Q: The target is a SnoaL-like domain-containing protein from Actinomycetes, possibly a single domain of it: MTTRTPTVLDRYIGLADRAVHEEAALQELLALFAPGATVRIGPEPVRGREAVAAFYRAHFAALADSRHYWNTTVLEDGTLRAEWAAAARTADGGLMTVAGVEHARVDADGLIADLHNTFTRPPG

The starting binder is a nanobody: QVQLVETGGGLVQPGGSLRLSCTASGFTFSKYSMNWVRQAPGKGLEWLSLIKGDGSVISYADSVKGRFTISRDNAKNTLYLQMNSLQPDDTAVYFCARISLDISSGWLRPVYHWGQGTQVTVSS

Backbone model:
């Protein structure tokens, strides 16, 4: 892994664990998205700033804690790719683990315009 | 099964106050983050506030910050919303909500549980 300026995808993943606990981190994470961004993490994609904010607020509210690890690659077409894994405590105190690959397309302003996750280890 | 019953709504003049209550059953209340959400006539749902199971990490939407206070009494399985300085724009049906993460399908799907709501009308 080379050391370089973190990509917007690195900033996104790096904020996730704080966003479980901190409103400011959630707002920083939401600010990484373009106004018309599309996010595909669940079975239904969500689109636009309001829907993306509602999705992440509900997502982080359902967790008690989490810890992510990841590696990021910049693909030939400029798409950002991250392989990631996490452990989390759900609100009922249960343990969940999950892993996946995320792809992010970045617009001319440096914001995430499209984020697509594919699970490699389903939540469980 | 999860049941949430909101009470305490009513008609109040601008500048007035109300305290909403939400009685929870069918789950271990103290383990879950709880939320208040409202729906004004002809509008979508607006998230208002969040409190963690142990009473830590309270956050508020900007629209209600400084006027509304979320609290909980885990011994009574009851969530509260103290609403001060009410204005006509606060007129809505208010819901308490438990947000959980459904992982049974192999996806990370946020799921709301809420009751029938309680009507708050702010009018002279």
């Amino acid at each position: 892994m080379t050391t370089r300026t973190p990509t917007v995808l690195d900033r996104y993943i790096g904020l996730a664990d704080r966003a479980v606990h901190e409103e400011a981190a959630l707002q920083e994470l939401l600010a990484l998205f373009a106004p018309g961004a599309t996010v595909r993490i669940g079975p239904e994609p969500v689109r636009g700033r309001e829907a993306v904010a509602a999705f992440y607020r509900a997502h982080f509210a359902a967790l008690a804690d989490s810890r992510h690890y990841w590696n990021t690659t910049v693909l030939e077409d400029g798409t950002l790719r991250a392989e990631w894994a996490a452990a989390a405590r759900t609100a009922d105190g249960g343990l969940m683990t999950v892993a996946g690959v995320e792809h992010a397309r970045v617009d001319a302003d440096g914001l995430i315009a499209d984020l697509h996750n594919t699970f490699t280890r389903p939540p469980g | 099964q999860v049941q949430l019953v909101e009470t305490g709504g009513g008609l109040v003049q601008p500048g007035g106050s109300l305290r909403l209550s939400c009685t929870a059953s069918g789950f271990t209340f103290s383990k879950y983050s709880m939320n208040w959400v409202r729906q004004a006539p002809g509008k979508g749902l607006e998230w208002l506030s969040l409190i963690k199971g142990d009473g830590s990490v309270i956050s508020y939407a900007d629209s209600v910050k400084g006027r509304f206070t979320i609290s909980r009494d885990n011994a009574k399985n009851t969530l509260y919303l103290q609403m001060n300085s009410l204005q006509p724009d606060d007129t809505a049906v208010y819901f308490c909500a438990r947000i959980s993460l459904d992982i049974s399908s192999g996806w990370l799907r946020p799921v709301y549980h809420w009751g029938q709501g309680t009507q708050v009308t702010v009018s002279s």

How does it sit on the target?

A: Every structure and binding effect here is a computed prediction, not an experimental result. Numbering runs sequentially along each chain, without an antibody scheme.

The binder's first loop, CDR1, lies against target Ala91 and Asp92. CDR2 meets target His21, Glu23 and Ala61, and its Lys52 hydrogen-bonds to the target backbone. Framework Trp47 rests on target Arg57. CDR3 spreads mostly hydrophobic side chains across the target's helix around Ala58, strand residues Met96 and Phe119, and nearby loops.

Q: The first candidate puts arginine in place of Lys31, which touches target Asp92, and histidine in place of Tyr112, a CDR3 residue grazing target Ala58. How does it fare?

A: The calculation favors it, so it becomes the template, the design that further mutations build on. Arg31 contacts target Ala91 and Asp92 and hydrogen-bonds to the latter's backbone, while His112 stays marginal. Binder Ser33 also gains contact with target Ala61. Arginine's broad hydrogen-bonding tip may suit that acidic loop, though the two mutations' effects are not separated.

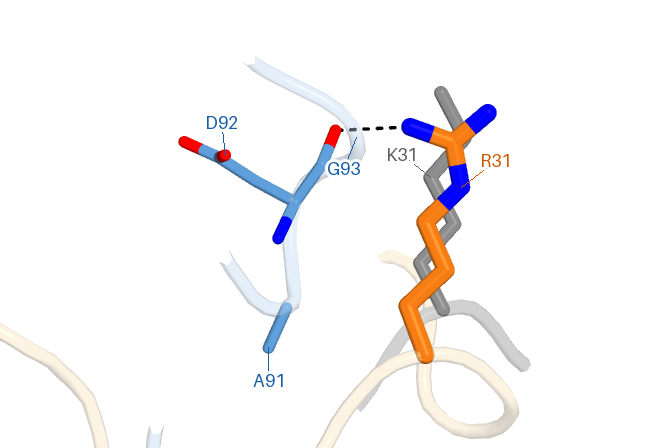
Arginine in place of Lys31 near target Ala91, Asp92 and Gly93, with the old side chain gray, the new one orange and target residues blue. Dashes in these pictures mark polar contacts in a single prediction; only those that persist from model to model count as bonds in the text.

Q: What about asparagine in place of Arg31, with its bond to target Asp92, and phenylalanine in place of Tyr32, which leans on target Ala91?

A: This pair is disfavored. Phe32 touches both target residues, and binder Ser59 gains a hydrogen bond to target Arg57, but Asn31 hardly reaches the loop. Losing arginine's reach and backbone bond is a plausible cost.

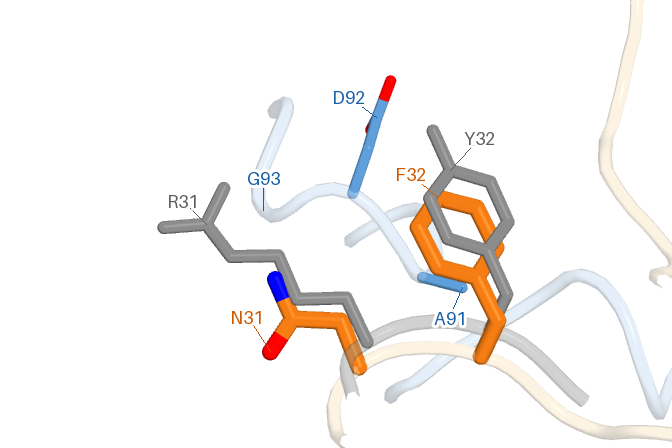
Asparagine in place of Arg31 and phenylalanine in place of Tyr32, near target Ala91, Asp92 and Gly93.

Q: And lysine in place of that same Arg31, with tyrosine in place of Ser59, which sits in CDR2 against target Glu23?

A: The calculation strongly disfavors it. Lys31 touches target Asp92 without the backbone bond. Tyr59 lies against target Arg57, which loses its contact with binder Trp47. The ring may crowd that corner, but either mutation could contribute.

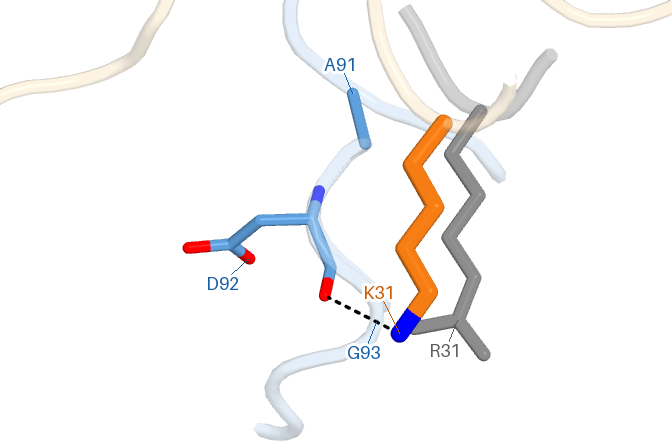
Lysine in place of Arg31, near target Ala91, Asp92 and Gly93.

Q: Suppose the only mutation is threonine in place of Ser59, beside target Glu23?

A: That is disfavored, although Thr59 keeps the contact and hydrogen-bonds to target Arg57, and binder Ile103 reaches target Gly124. The contacts do not explain the result.

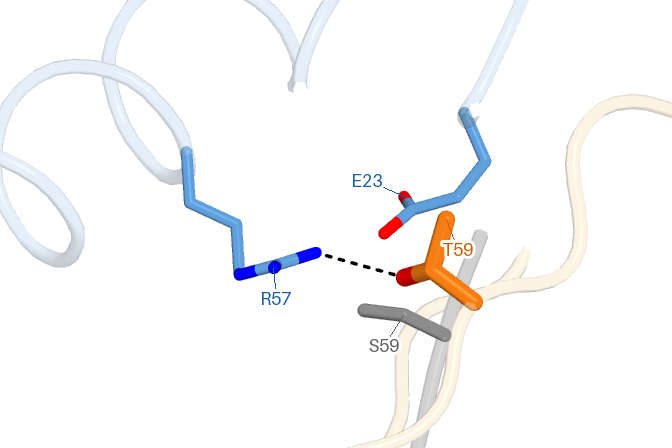
Threonine in place of Ser59, near target Glu23 and Arg57.

Q: In the template, Ser33 of CDR1 touches target Ala61 and hydrogen-bonds to its backbone. What does tryptophan in place of Ser33 do?

A: It is heavily disfavored, and no reliable binding arrangement emerges. The bulky indole probably cannot fit where a small hydroxyl approaches the target's backbone.

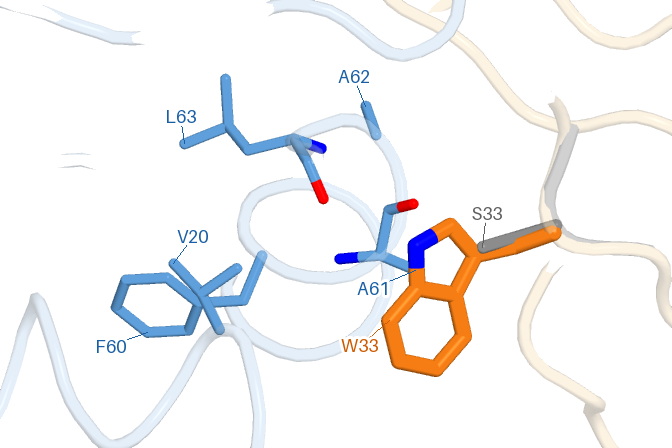
Tryptophan in place of Ser33, laid onto the template's pose near target Val20, Phe60, Ala61, Ala62 and Leu63.

Q: How about lysine in place of Arg109, a CDR3 residue resting on target Pro43?

A: The calculation is essentially indifferent, and the template keeps arginine. Lys109 has no consistent target contact, which suggests that this touch on the proline matters little.

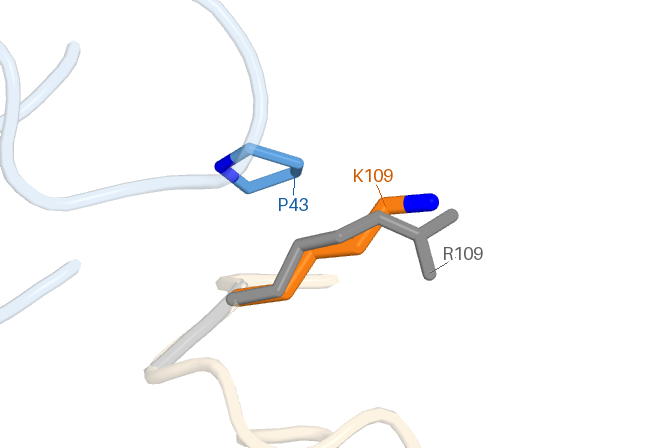
Lysine in place of Arg109, near target Pro43.

Q: Leu50 in CDR2 touches target Ala61, and Ile99 in CDR3 covers target Ala58, Ala61 and Ala62. What of isoleucine in place of Leu50 with proline in place of Ile99?

A: Together they are strongly disfavored. Ile50 only brushes target Arg57 and Ala61, and Pro99 loses target Ala58. Binder Ser33 loses its backbone bond, while binder Lys52 trades bonds to target Val20 and Leu63 for one to His21. The altered shapes may shift how the binder sits on the helix.

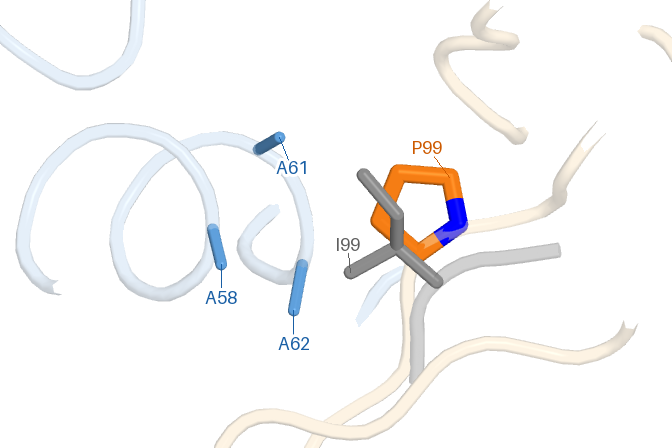
Proline in place of Ile99, near target Ala58, Ala61 and Ala62.

Q: What happens with histidine in place of Ser59, the neighbor of target Glu23?

A: The calculation disfavors it by a wide margin, even though the histidine hydrogen-bonds to target Glu23 and meets target Arg57. Alongside the threonine and tyrosine candidates, this hints that the site prefers a very small side chain.

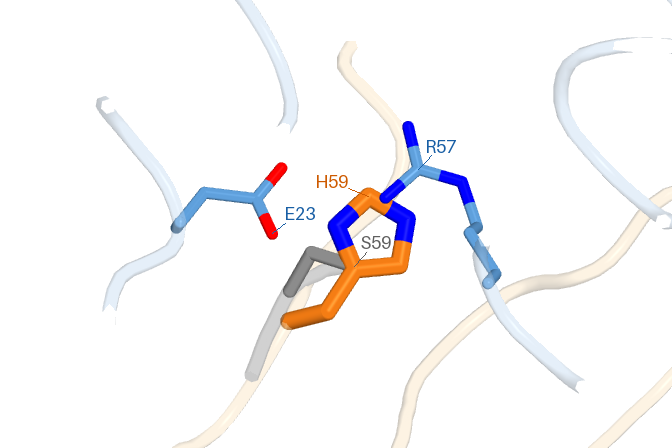
Histidine in place of Ser59, near target Glu23 and Arg57.

Q: And threonine in place of Gly55, a CDR2 residue with no lasting target contact?

A: This candidate is favored and becomes the template. Thr55 makes no lasting contact either, so the interface offers no explanation. An effect on the loop's shape is one possibility.

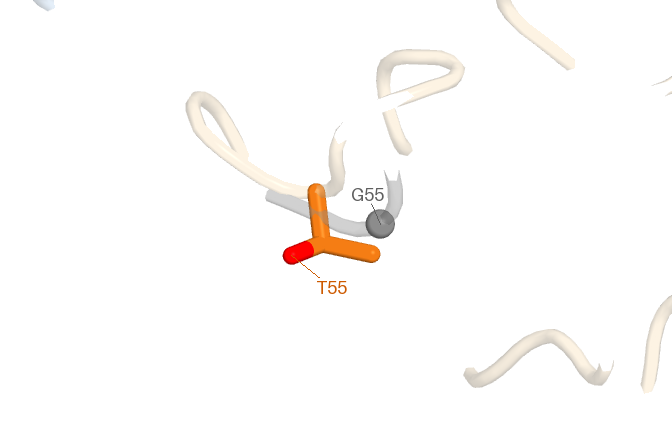
Threonine in place of Gly55, with no target residue close enough to be drawn.

Q: Binder Tyr32 touches target Ala91, and Pro110 in CDR3 nestles against target Phe55, Ala58 and His59. What about isoleucine in place of Tyr32 and glutamate in place of Pro110?

A: The pair is sharply disfavored, with no dependable model of the complex. Pushing a charge against a largely nonpolar helix face could be costly, as could losing the aromatic ring in CDR1.

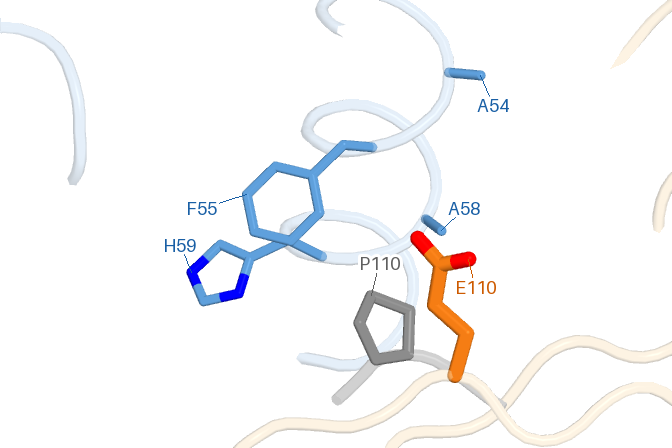
Glutamate in place of Pro110, near target Ala54, Phe55, Ala58 and His59.

Q: Take isoleucine in place of Ser33, which bonds to target Ala61, and tryptophan in place of Ile103, a CDR3 residue on target Met96 and Pro123. What follows?

A: The calculation strongly disfavors this and cannot place the binder with confidence. Like tryptophan at position 33, isoleucine adds bulk and removes the hydroxyl. Trp103 may cause crowding of its own.

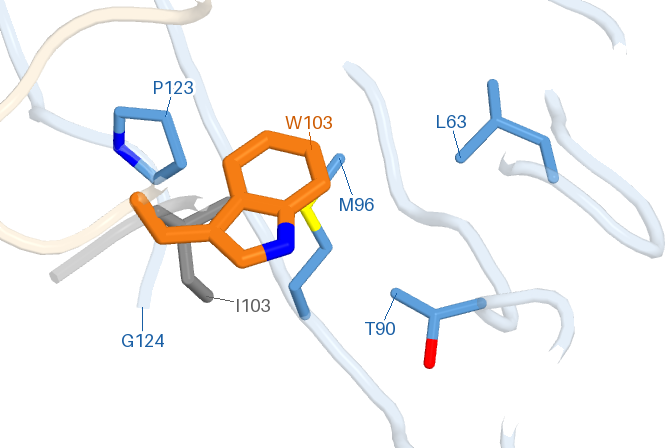
Tryptophan in place of Ile103, near target Leu63, Thr90, Met96, Pro123 and Gly124.

Q: What about leucine in place of His112, which just skims target Ala58?

A: It is disfavored. Leu112 makes no stable target contact, and binder Pro110 loses target Phe55. Position 112 may therefore act indirectly, by helping to position CDR3.

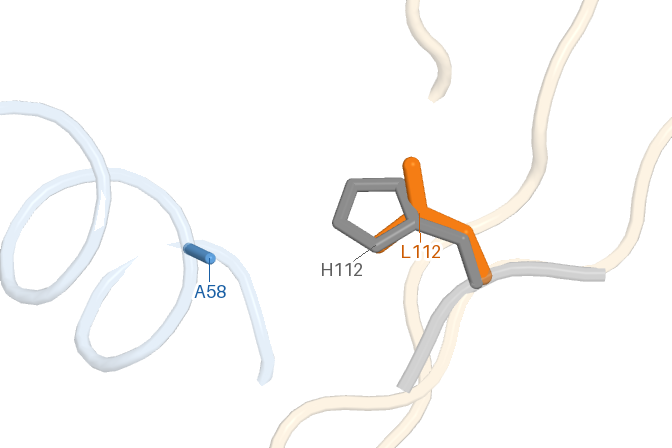
Leucine in place of His112, near target Ala58.

Q: And glutamate in place of Arg109, on target Pro43, together with tyrosine in place of His112, at the edge of target Ala58?

A: The calculation disfavors the combination. Glu109 touches target Gly42 and Pro43, and binder Lys52 gains a backbone bond to target Phe60. However, binder Ile99 loses target Ala61, and binder Pro110 loses target Phe55 and His59. Both replacements of His112 thus coincide with looser helix packing, though the charge reversal may also matter here.

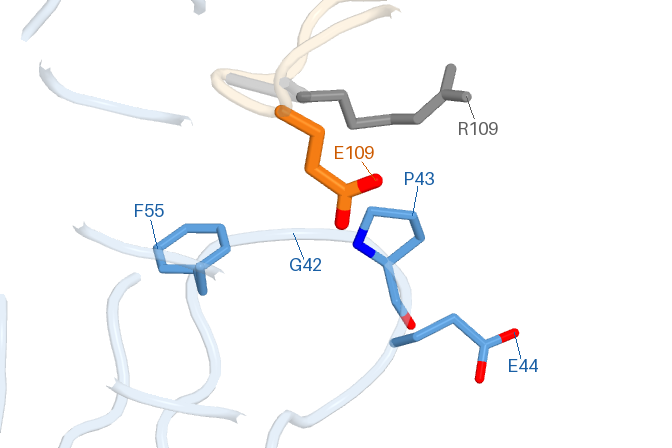
Glutamate in place of Arg109, near target Gly42, Pro43, Glu44 and Phe55.

Q: Val57 in CDR2 lies against target His21 and Glu22. How does alanine in place of Val57 fare, paired with glutamate in place of Arg109, the neighbor of target Pro43?

A: It is heavily disfavored, and no trustworthy pose is found. The previous candidate keeps a pose with Glu109, so suspicion falls on the loss of valine's packing, although that mutation is never examined alone.

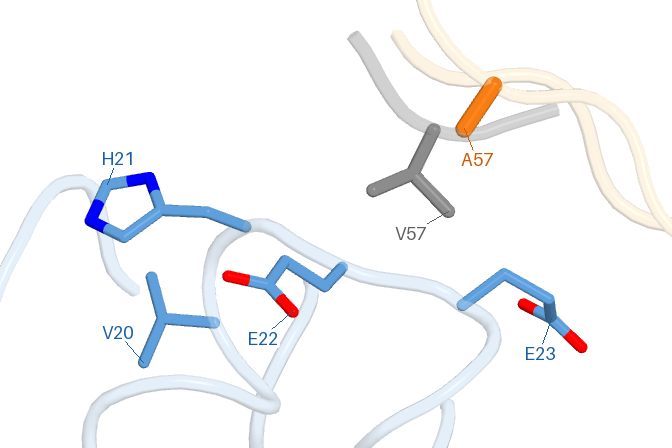
Alanine in place of Val57, near target Val20, His21, Glu22 and Glu23.

Q: What of glycine in place of Thr55, which stays clear of the target, and proline in place of Leu108, a CDR3 residue touching target His59, Met96, Phe119 and Pro123?

A: The calculation favors this candidate, and both mutations enter the template. Pro108 keeps those contacts except target Met96, and binder Trp107 gains target Phe55. Binder Val57 loses target Glu22, and binder Ile103 loses target Met96. Since glycine merely undoes a favored mutation, proline is the likely source of the gain, perhaps by stiffening CDR3 in a shape that seats Trp107 well.

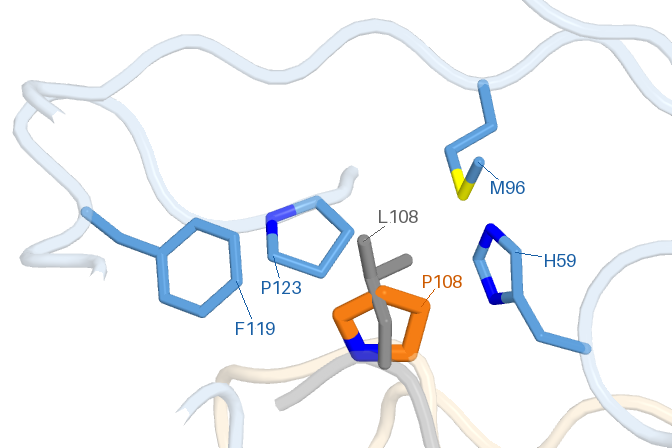
Proline in place of Leu108, near target His59, Met96, Phe119 and Pro123.

Q: Binder Ser59 now touches target Glu23 and hydrogen-bonds to target Arg57, while binder Pro110 meets target Phe55, Ala58 and His59. What about arginine in place of Ser59 and leucine in place of Pro110?

A: They are strongly disfavored, leaving the binder's placement uncertain. Arginine brings bulk and a like charge toward target Arg57, and leucine removes proline's backbone constraint. Either could disrupt the fit.

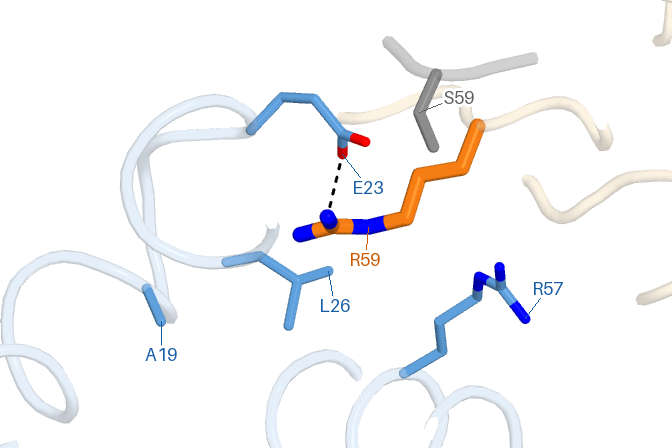
Arginine in place of Ser59, near target Ala19, Glu23, Leu26 and Arg57.

Q: Which design comes out best overall?

A: It has arginine in place of Lys31, proline in place of Leu108 and histidine in place of Tyr112. The calculation greatly favors it over the start, with moderate confidence in the predicted interface.

Its sequence is: QVQLVETGGGLVQPGGSLRLSCTASGFTFSRYSMNWVRQAPGKGLEWLSLIKGDGSVISYADSVKGRFTISRDNAKNTLYLQMNSLQPDDTAVYFCARISLDISSGWPRPVHHWGQGTQVTVSS

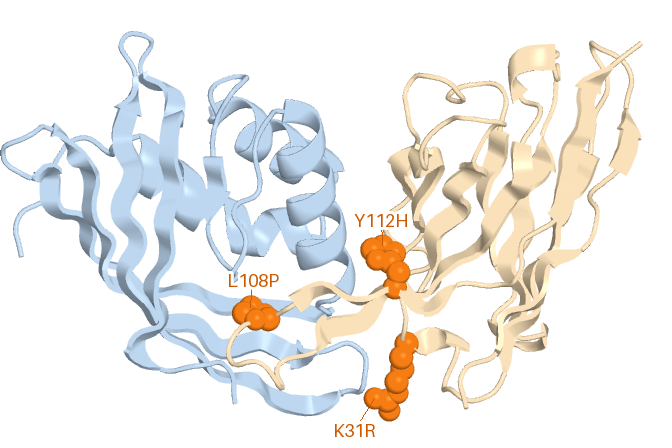
The whole final complex, with the target pale blue, the binder pale orange and the side chains that differ from the start as orange spheres.

Q: What does this target want from a binder?

A: The predictions favor a hydrophobic CDR3. Binder Ile99 and Pro110 cover the target helix around Ala58, binder Leu101 and Ile103 reach target Met96 and Pro123 respectively, and binder Trp107 and Pro108 gather around target Phe119.

The other loops supply hydrogen bonds to the target backbone, from a long arginine at binder position 31, a small serine at 33 and lysine at 52, with nonpolar packing from Leu50 and Val57. The predictions also prefer serine at 59 and histidine at 112, and accept arginine or lysine at 109. Binder Lys52, Leu101 and Trp107 are never varied, so their roles rest on modelled contacts alone.

The clearest thing to avoid is extra bulk at binder positions 33 and 59, even where it adds a hydrogen bond. Replacing Pro110, shrinking Val57 or putting proline at 99 also looks unfavorable, though that evidence comes only from paired mutations.